The target is an RNA ligase/cyclic nucleotide phosphodiesterase family protein from Mesangiospermae.

Target sequence: MAQGQDALLTPLATPATPPPQQPAPPALAVGRQQPQQQGYAVELYFDPALENQVLKAWNVLARRQISTQLIEMAARPHLTLLSAPALGPLRLHAALRSLAARLDPLPLTLSSVGTFPSSEGGVLFLAPIPSAALLHLHSQLCVALRKEGVEPPEEFRPDSWVPHCSVAQDVPRSRMADAFCILRDLKLPVSGFAMDIGLVEFSPVREIFSFPLGSGSEA

Starting binder sequence: MSEEEFKEVKRRVVLRLLRLVERYKEEDNPRARERIYRQFLSFVGFLLDDEDAEEVQEEAKRLFDEGDPEALYEFMKEQAERLRRAFE

This is the structural model for those sequences.
């Protein structure tokens, strides 16, 4: 009985090694969209009912002594579109006003819990359904920034951005599982609208300006 | 965090609440006044348990909706002073 395997019937088991010069995908573009403690951010703000749902998450985690920073800094519940160390508030005022005027209030559904881990402490967030309208709004922001000479940081470019509504930052590794379970007990999904777009400065947190979406009649 | 660290967090938030209420008194812009009012709701939700927070927040909302900024200011000031005494 002939031995059963014919090497000519199997393709070479080891295809050529990939060329070594091919760059690895940048791991930093994924999972690195953490809140900035200094610098600036462009943010979406919610209708009051959705804002209150996010505040409930903030307050539960703060009262459980897991993460208090968002309350302490008097932050506004938000979806982060972009953050960077320098954004030039004066040159962005007209650009963000014009962008807001061209947009409508945006339906949002916060549907899941996610994390951006780090070695010092992690971020937890509520993730919106990444609707075409949300992704388009973010892409339009990036276009508007580039027209003002501001290049979006790599992790906030359209093909790298992870839409997120932060609910905790600097969560110790030992508290992450507990925090996740607390957030899982929220009654998700929660829905509402993005109603405003704004620019904030950190340290301390201060809104520099914000504009209602759909206010185009005010030119 | 330790119980002592958490007490210090609460004390810092109360101090920020007191400053927030004083800013409300001086603020003429209705959008800016609304943001101060909503920041007050956020601090109250942290500093009080759920039942007490809801009572304060519902009364603040009623006063805000009535469009009486002086009445809302006096209410927020009263609540901020109560919290200051509670967390001294």
């Amino acid at each position: 009985m002939a031995q059963g395997q014919d090497a000519l019937l199997t393709p070479l088991a080891t295809p050529a090694t990939p060329p070594p010069q091919q760059p690895a995908p940048p791991a930093l573009a994924v999972g690195r969209q953490q809140p900035q403690q200094q610098g600036y951010a462009v943010e979406l703000y919610f209708d009051p009912a959705l804002e209150n749902q996010v505040l409930k998450a903030w307050n539960v985690l703060a009262r459980r002594q897991i993460s208090t920073q968002l309350i302490e800094m008097a932050a506004r519940p938000h979806l982060t579109l972009l953050s960077a160390p320098a954004l030039g508030p004066l040159r962005l005022h007209a650009a963000l006003r014009s962008l807001a005027a061209r947009l409508d209030p945006l339906p949002l559904t916060l549907s899941s819990v996610g994390t951006f881990p780090s070695s010092e402490g992690g971020v937890l967030f509520l993730a919106p359904i990444p609707s075409a309208a949300l992704l388009h709004l973010h892409s339009q922001l990036c276009v508007a920034l580039r027209k003002e000479g501001v290049e979006p940081p790599e992790e906030f470019r359209p093909d790298s951005w992870v839409p997120h509504c932060s609910v905790a930052q600097d969560v110790p590794r030992s508290r992450m599982a507990d925090a996740f379970c607390i957030l899982r007990d929220l009654k998700l999904p929660v829905s509402g609208f993005a109603m405003d777009i704004g620019l904030v400065e950190f340290s301390p947190v201060r809104e520099i300006f914000s504009f209602p979406l759909g206010s185009g009649s005010e030119a | 965090m330790s119980e002592e660290e958490f007490k210090e967090v609460k004390r810092r938030v109360v101090l920020r609440l007191l400053r927030l209420v004083e800013r409300y008194k001086e603020e003429d812009n209705p959008r800016a006044r609304e943001r101060i009012y909503r920041q007050f709701l956020s601090f109250v939700g942290f500093l009080l348990d759920d039942e007490d927070a809801e009572e304060v927040q519902e009364e603040a909302k009623r006063l805000f909706d009535e469009g009486d900024p002086e009445a809302l200011y006096e209410f927020m000031k009263e609540q901020a002073e109560r919290l200051r005494r509670a967390f001294e």

All structures and outcomes described here are computed predictions, not experimental measurements.

The first candidate mutates Arg35 to Trp and Phe43 to Gln in the binder's second helix. In the starting design, which serves as the template, Arg35 forms a salt bridge with target Glu51 and lies against the like-charged Arg76, while Phe43 packs against target Ile71 and Ala74. The pair yields a much looser predicted binder. Trp35 retains only the Arg76 contact and Gln43 grazes its former partners, so both charge pairing and hydrophobic packing may suffer.

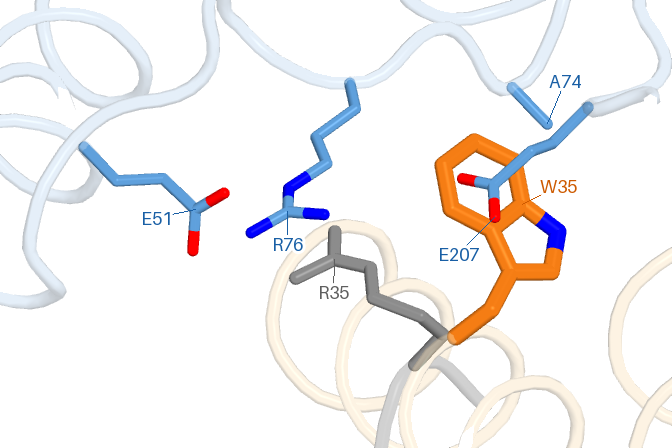
Arg35 to Trp near target Glu51, Ala74, Arg76 and Glu207, with the old side chain in gray, the new one in orange and target residues in blue. Only one of the repeated predictions is pictured each time, with dashes for its possible hydrogen bonds; the text goes by what most predictions agree on, which may be fewer bonds.

The next candidate changes Arg35 to Leu, at the same site beside target Glu51 and Arg76. The predicted binding call is a loss. Leu35 rests against target Glu207, and binder Arg38 leaves target Pro48 to take over the Glu51 salt bridge. A nonpolar side chain probably suits these charged surroundings poorly.

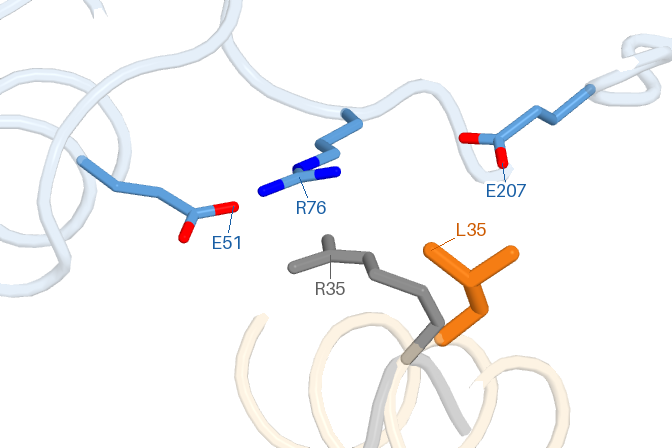
Arg35 to Leu, with target Glu51, Arg76 and Glu207.

Phe6 to Ser and Val9 to Asn alter the binder's first helix, where Phe6 contacts target Arg63 and Gln65, and Val9 contacts target Thr68 and Glu72. Together they render the binder far less sticky in the prediction. No reliable binding pose emerges, plausibly because small polar residues cannot replace the lost hydrophobic surface.

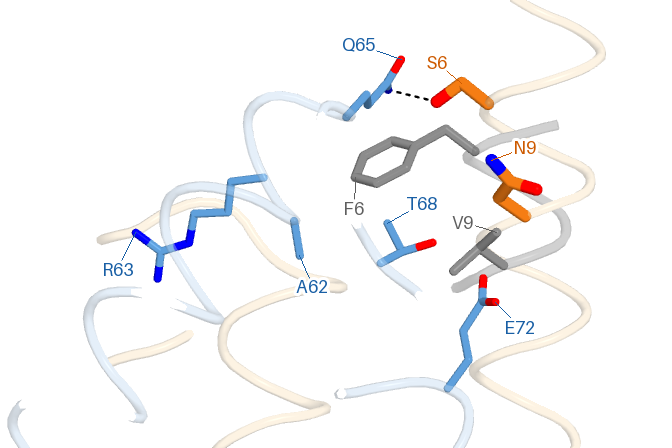
Phe6 to Ser and Val9 to Asn, with target Ala62, Arg63, Gln65, Thr68 and Glu72.

Another candidate combines Phe6 to Leu with Phe46 to Leu. Phe6 lies on target Arg63 and Gln65; Phe46, in the second helix, covers target Ala62, Arg63 and Ile71 and forms a backbone hydrogen bond to Asn59. The binder ends up with worse predicted binding. The pose shifts, placing Leu6 on target Ala62 and Arg63, and Leu46 on Leu55, Trp58 and Ile71. The two rings may help hold the original alignment.

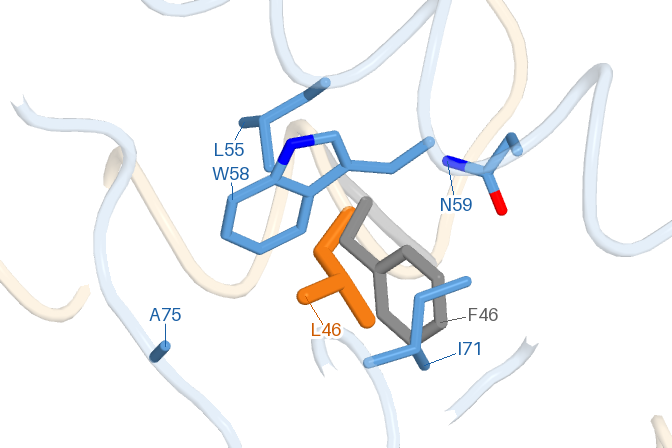
Phe46 to Leu, with the old binder laid onto the new pose and target Leu55, Trp58, Asn59, Ile71 and Ala75.

Arg31 to His replaces a second-helix residue that forms a salt bridge with target Asp196, hydrogen-bonds to Ser210 and touches Pro212. Predicted affinity is roughly maintained. His31 makes no persistent target contact, which suggests that these interactions contribute little.

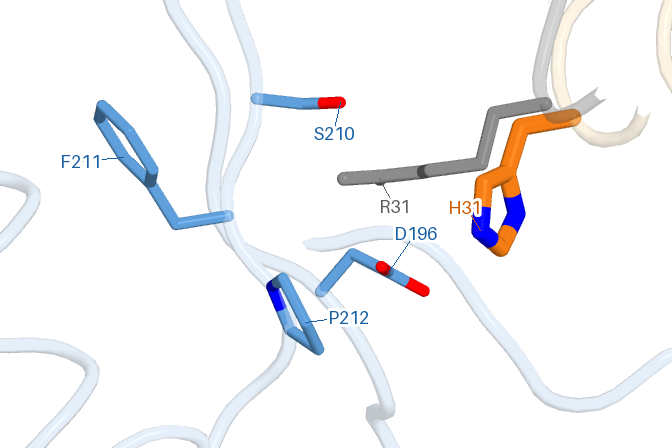
Arg31 to His, with target Asp196, Ser210, Phe211 and Pro212.

Phe6 to Gln and Phe46 to Glu exchange the two rings that flank target Arg63. This combination yields a much looser modelled binder. It finds no dependable pose, probably because polar and charged groups are poor covers for a patch that includes target Ala62 and Ile71.

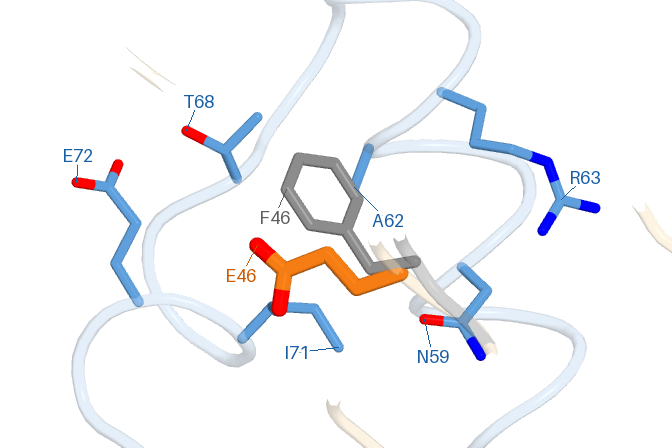
Phe46 to Glu, laid onto the template's pose, with target Asn59, Ala62, Arg63, Thr68, Ile71 and Glu72.

Arg35 to Tyr places a phenol where the template contacts target Glu51 and Arg76. The computed call is a large loss. Tyr35 packs against Arg76 and hydrogen-bonds to the backbone of target Ala74, while binder Gln39 reaches the backbone of target Ala75. These new bonds apparently do not make up for losing arginine's charge or flexibility.

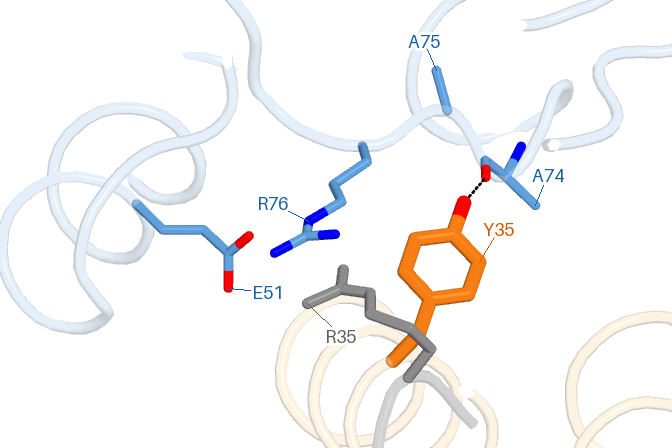
Arg35 to Tyr, with target Glu51, Ala74, Ala75 and Arg76.

Phe6 to Leu, on its own, alters the ring lying on target Arg63 and Gln65. It renders the binder far less sticky by prediction. Leu6 touches only Gln65, and the salt bridge from binder Arg35 to target Glu51 disappears. Hydrophobicity alone seems insufficient at position 6, where a broad, flat ring may fit better.

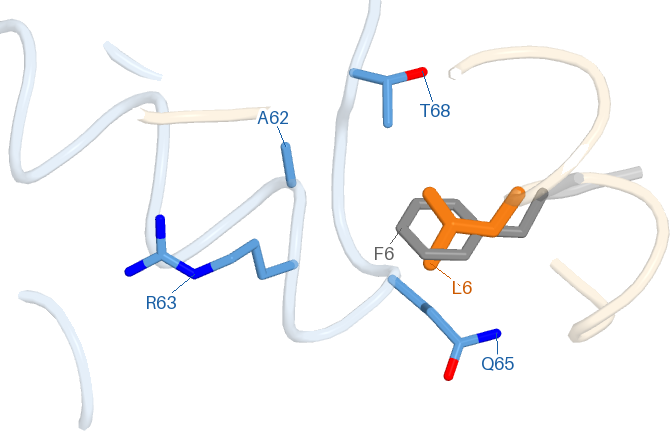
Phe6 to Leu, with target Ala62, Arg63, Gln65 and Thr68.

Phe43 to His changes the binder ring that rests on target Ile71 and Ala74. The binder is expected to end up binding far worse. His43 only brushes Ile71, and the Glu51 salt bridge again lapses. The smaller, more polar imidazole likely covers this nonpolar spot inadequately.

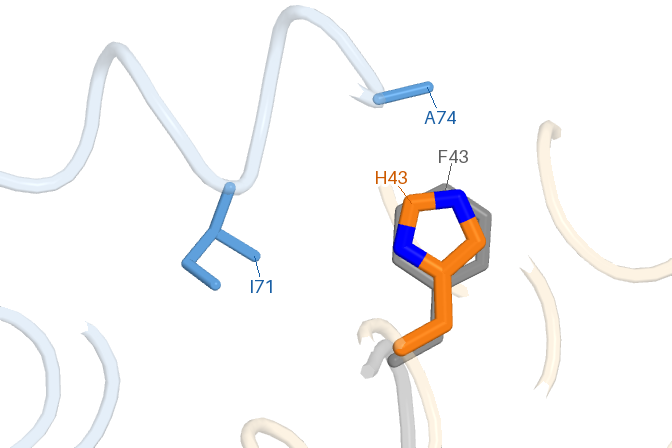
Phe43 to His, with target Ile71 and Ala74.

Arg16 to Asn shortens a first-helix side chain that hydrogen-bonds to the backbone of target Glu72. Predicted affinity improves, and this candidate becomes the template. Asn16 keeps that bond and adds packing against target Ala74. Binder Val13 now reaches target Ile71, and binder Ser42 hydrogen-bonds to target Asn59, suggesting that the compact amide lets the helices settle more snugly. The gain comes although Phe6 loses target Arg63 and Arg35 loses its salt bridge to target Glu51.

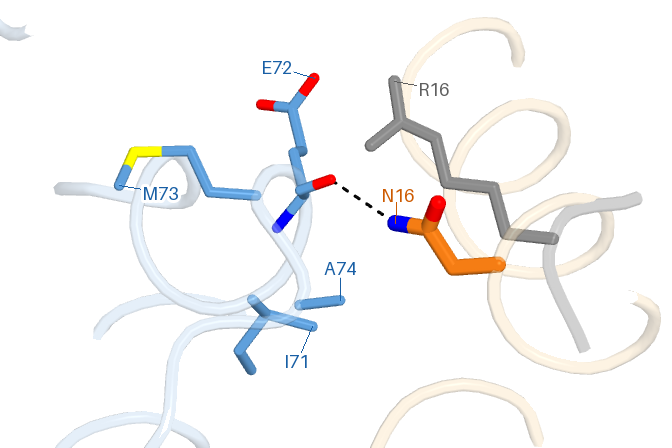
Arg16 to Asn, with target Ile71, Glu72, Met73 and Ala74.

Phe6 to Tyr and Arg35 to Trp are introduced into this template, where Phe6 contacts target Gln65 and Arg35 contacts target Arg76. They yield a much looser predicted binder. Tyr6 stays on Gln65 and Trp35 spreads over target Tyr45, Glu51 and Arg76, but binder Ser42 loses its backbone hydrogen bond to target Asn59. The bulky indole may disturb the seating of the second helix, though this pair cannot assign the effect.

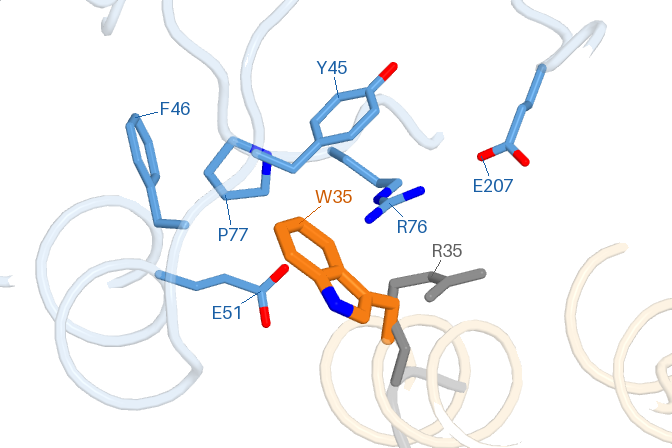
Arg35 to Trp, with target Tyr45, Phe46, Glu51, Arg76, Pro77 and Glu207.

Phe6 to Glu and Arg31 to Phe replace the residues contacting target Gln65 and Asp196, respectively. The predicted call is a large loss. No convincing pose is found. Removal of the ring at position 6 is the likelier cause, given the earlier tolerance of His31, but Phe31 is not tested alone.

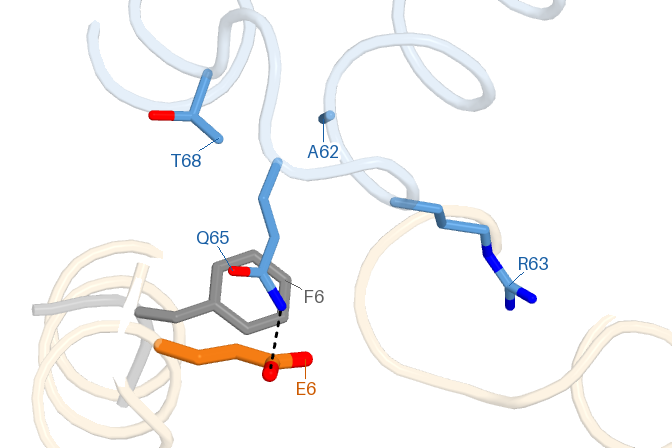
Phe6 to Glu, with target Ala62, Arg63, Gln65 and Thr68.

Arg35 to Trp is next made singly, at the site adjoining target Arg76. It renders the modelled binder far less sticky. Trp35 still touches Arg76, but backbone hydrogen bonds from binder Ser42 to target Asn59 and from binder Leu48 to target Arg63 are lost. Since this template already lacks the Glu51 salt bridge, that bond cannot explain the preference for arginine; a flexible, charged side chain may simply be easier to accommodate.

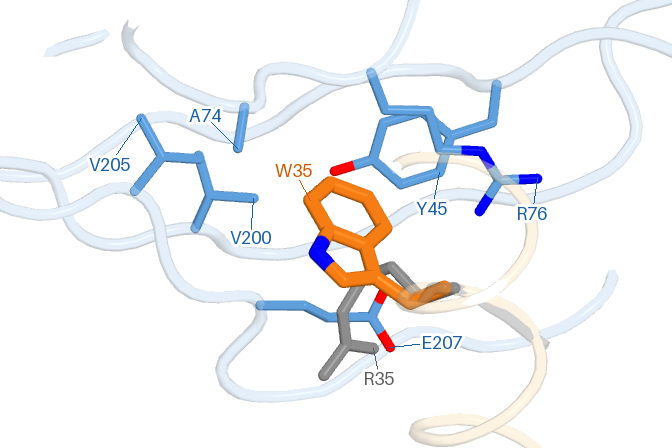
Arg35 to Trp, with the old binder laid onto the new pose and target Tyr45, Ala74, Arg76, Val200, Val205 and Glu207.

Phe6 to Tyr and Phe43 to Tyr add hydroxyl groups to the rings on target Gln65 and on target Ile71 and Ala74. The binder ends up with better predicted binding, and both mutations join Asn16 in the template. Tyr6 keeps Gln65, Tyr43 keeps Ile71, and Asn16 gains a hydrogen bond to the Ile71 backbone. Preserved aromatic packing plus this bond may account for the gain, which cannot be credited to either tyrosine individually.

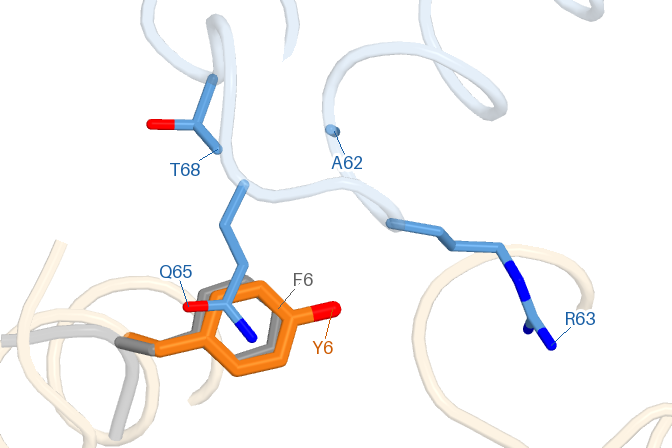
Phe6 to Tyr, with target Ala62, Arg63, Gln65 and Thr68.

Leu20 to Phe, at a first-helix position without stable target contact, is paired with Arg35 to Trp beside target Arg76. Computed affinity worsens. Phe20 reaches target Ala74 and Trp35 contacts target Glu51, Arg76 and Pro77, while binder Val13 leaves target Glu72. The added contacts do not explain the decline, but it matches the other Trp35 results.

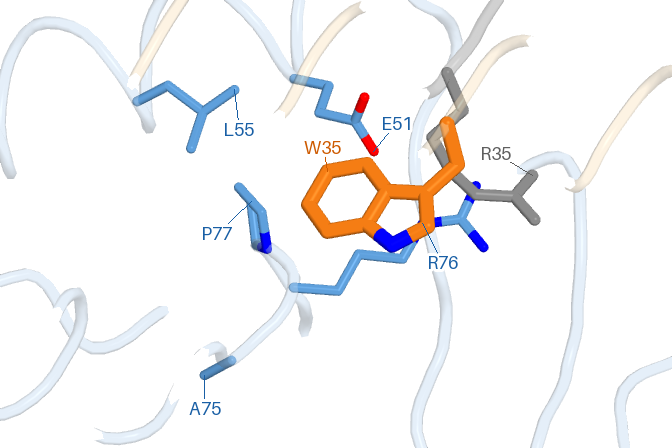
Arg35 to Trp, with target Glu51, Leu55, Ala75, Arg76 and Pro77.

Gly45 to Asp adds a side chain to a second-helix residue whose backbone hydrogen-bonds to target Arg63. It yields a binder predicted to be about equivalent to the template and is not carried forward. Asp45 preserves the backbone bond and adds one to target Asn59, a benefit perhaps offset by binder Val13 losing target Glu72.

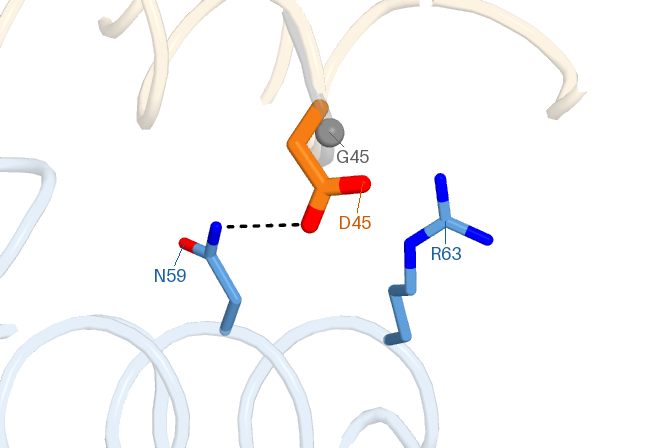
Gly45 to Asp, with target Asn59 and Arg63.

Gln39 to Glu and Tyr43 to Leu modify the second helix, where Gln39 lightly contacts target Leu55 and Ala75, and Tyr43 packs against target Ile71. The predicted call is a loss. Glu39 skims target Ala74, Leu43 scarcely reaches Ile71, and binder Asn16 loses its bond to the Ile71 backbone. Leucine may be too small here, although the new charge could also contribute.

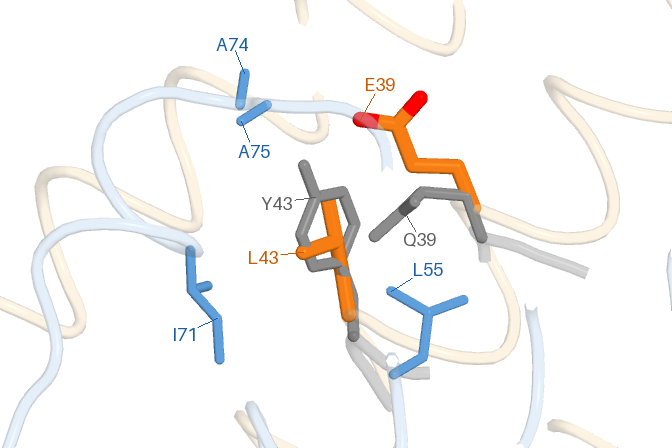
Tyr43 to Leu and Gln39 to Glu, with target Leu55, Ile71, Ala74 and Ala75.

The best design carries Phe6 to Tyr, Arg16 to Asn and Phe43 to Tyr. It is predicted to bind far better than the starting design, with a confidently modelled interface.

Final binder sequence: MSEEEYKEVKRRVVLNLLRLVERYKEEDNPRARERIYRQFLSYVGFLLDDEDAEEVQEEAKRLFDEGDPEALYEFMKEQAERLRRAFE

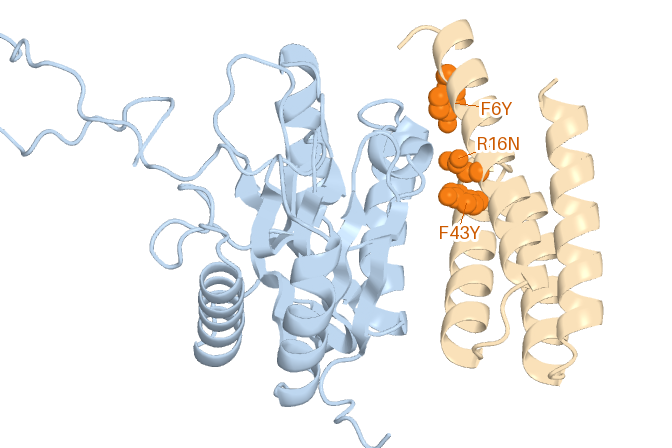
The final complex, with the target in pale blue, the binder in pale orange and side chains that differ from the start as orange spheres.

Against this target, the predictions favor a binder that covers the stretch from Asn59 to Ala74 with aromatic rings and short hydrogen-bonding groups. Binder positions 6 and 43 do best with Phe or Tyr, facing target Gln65 and Ile71, respectively. Phe46 on target Ala62, Arg63 and Ile71, and Val9 on Thr68 and Glu72, appear worth keeping, although each is changed only together with position 6. Position 16 favors Asn over Arg for bonding to the backbone of target Ile71 and Glu72. The salt bridges from binder Arg12 to target Glu72 and from binder Asp50 to target Arg63 are present in the best design but untested.

Position 35 favors Arg despite the nearby target Arg76, whereas His31 and Asp45 are tolerated without predicted gain. The predictions disfavor Leu, Tyr or Trp at position 35, and smaller or non-aromatic replacements for the rings at positions 6 and 43.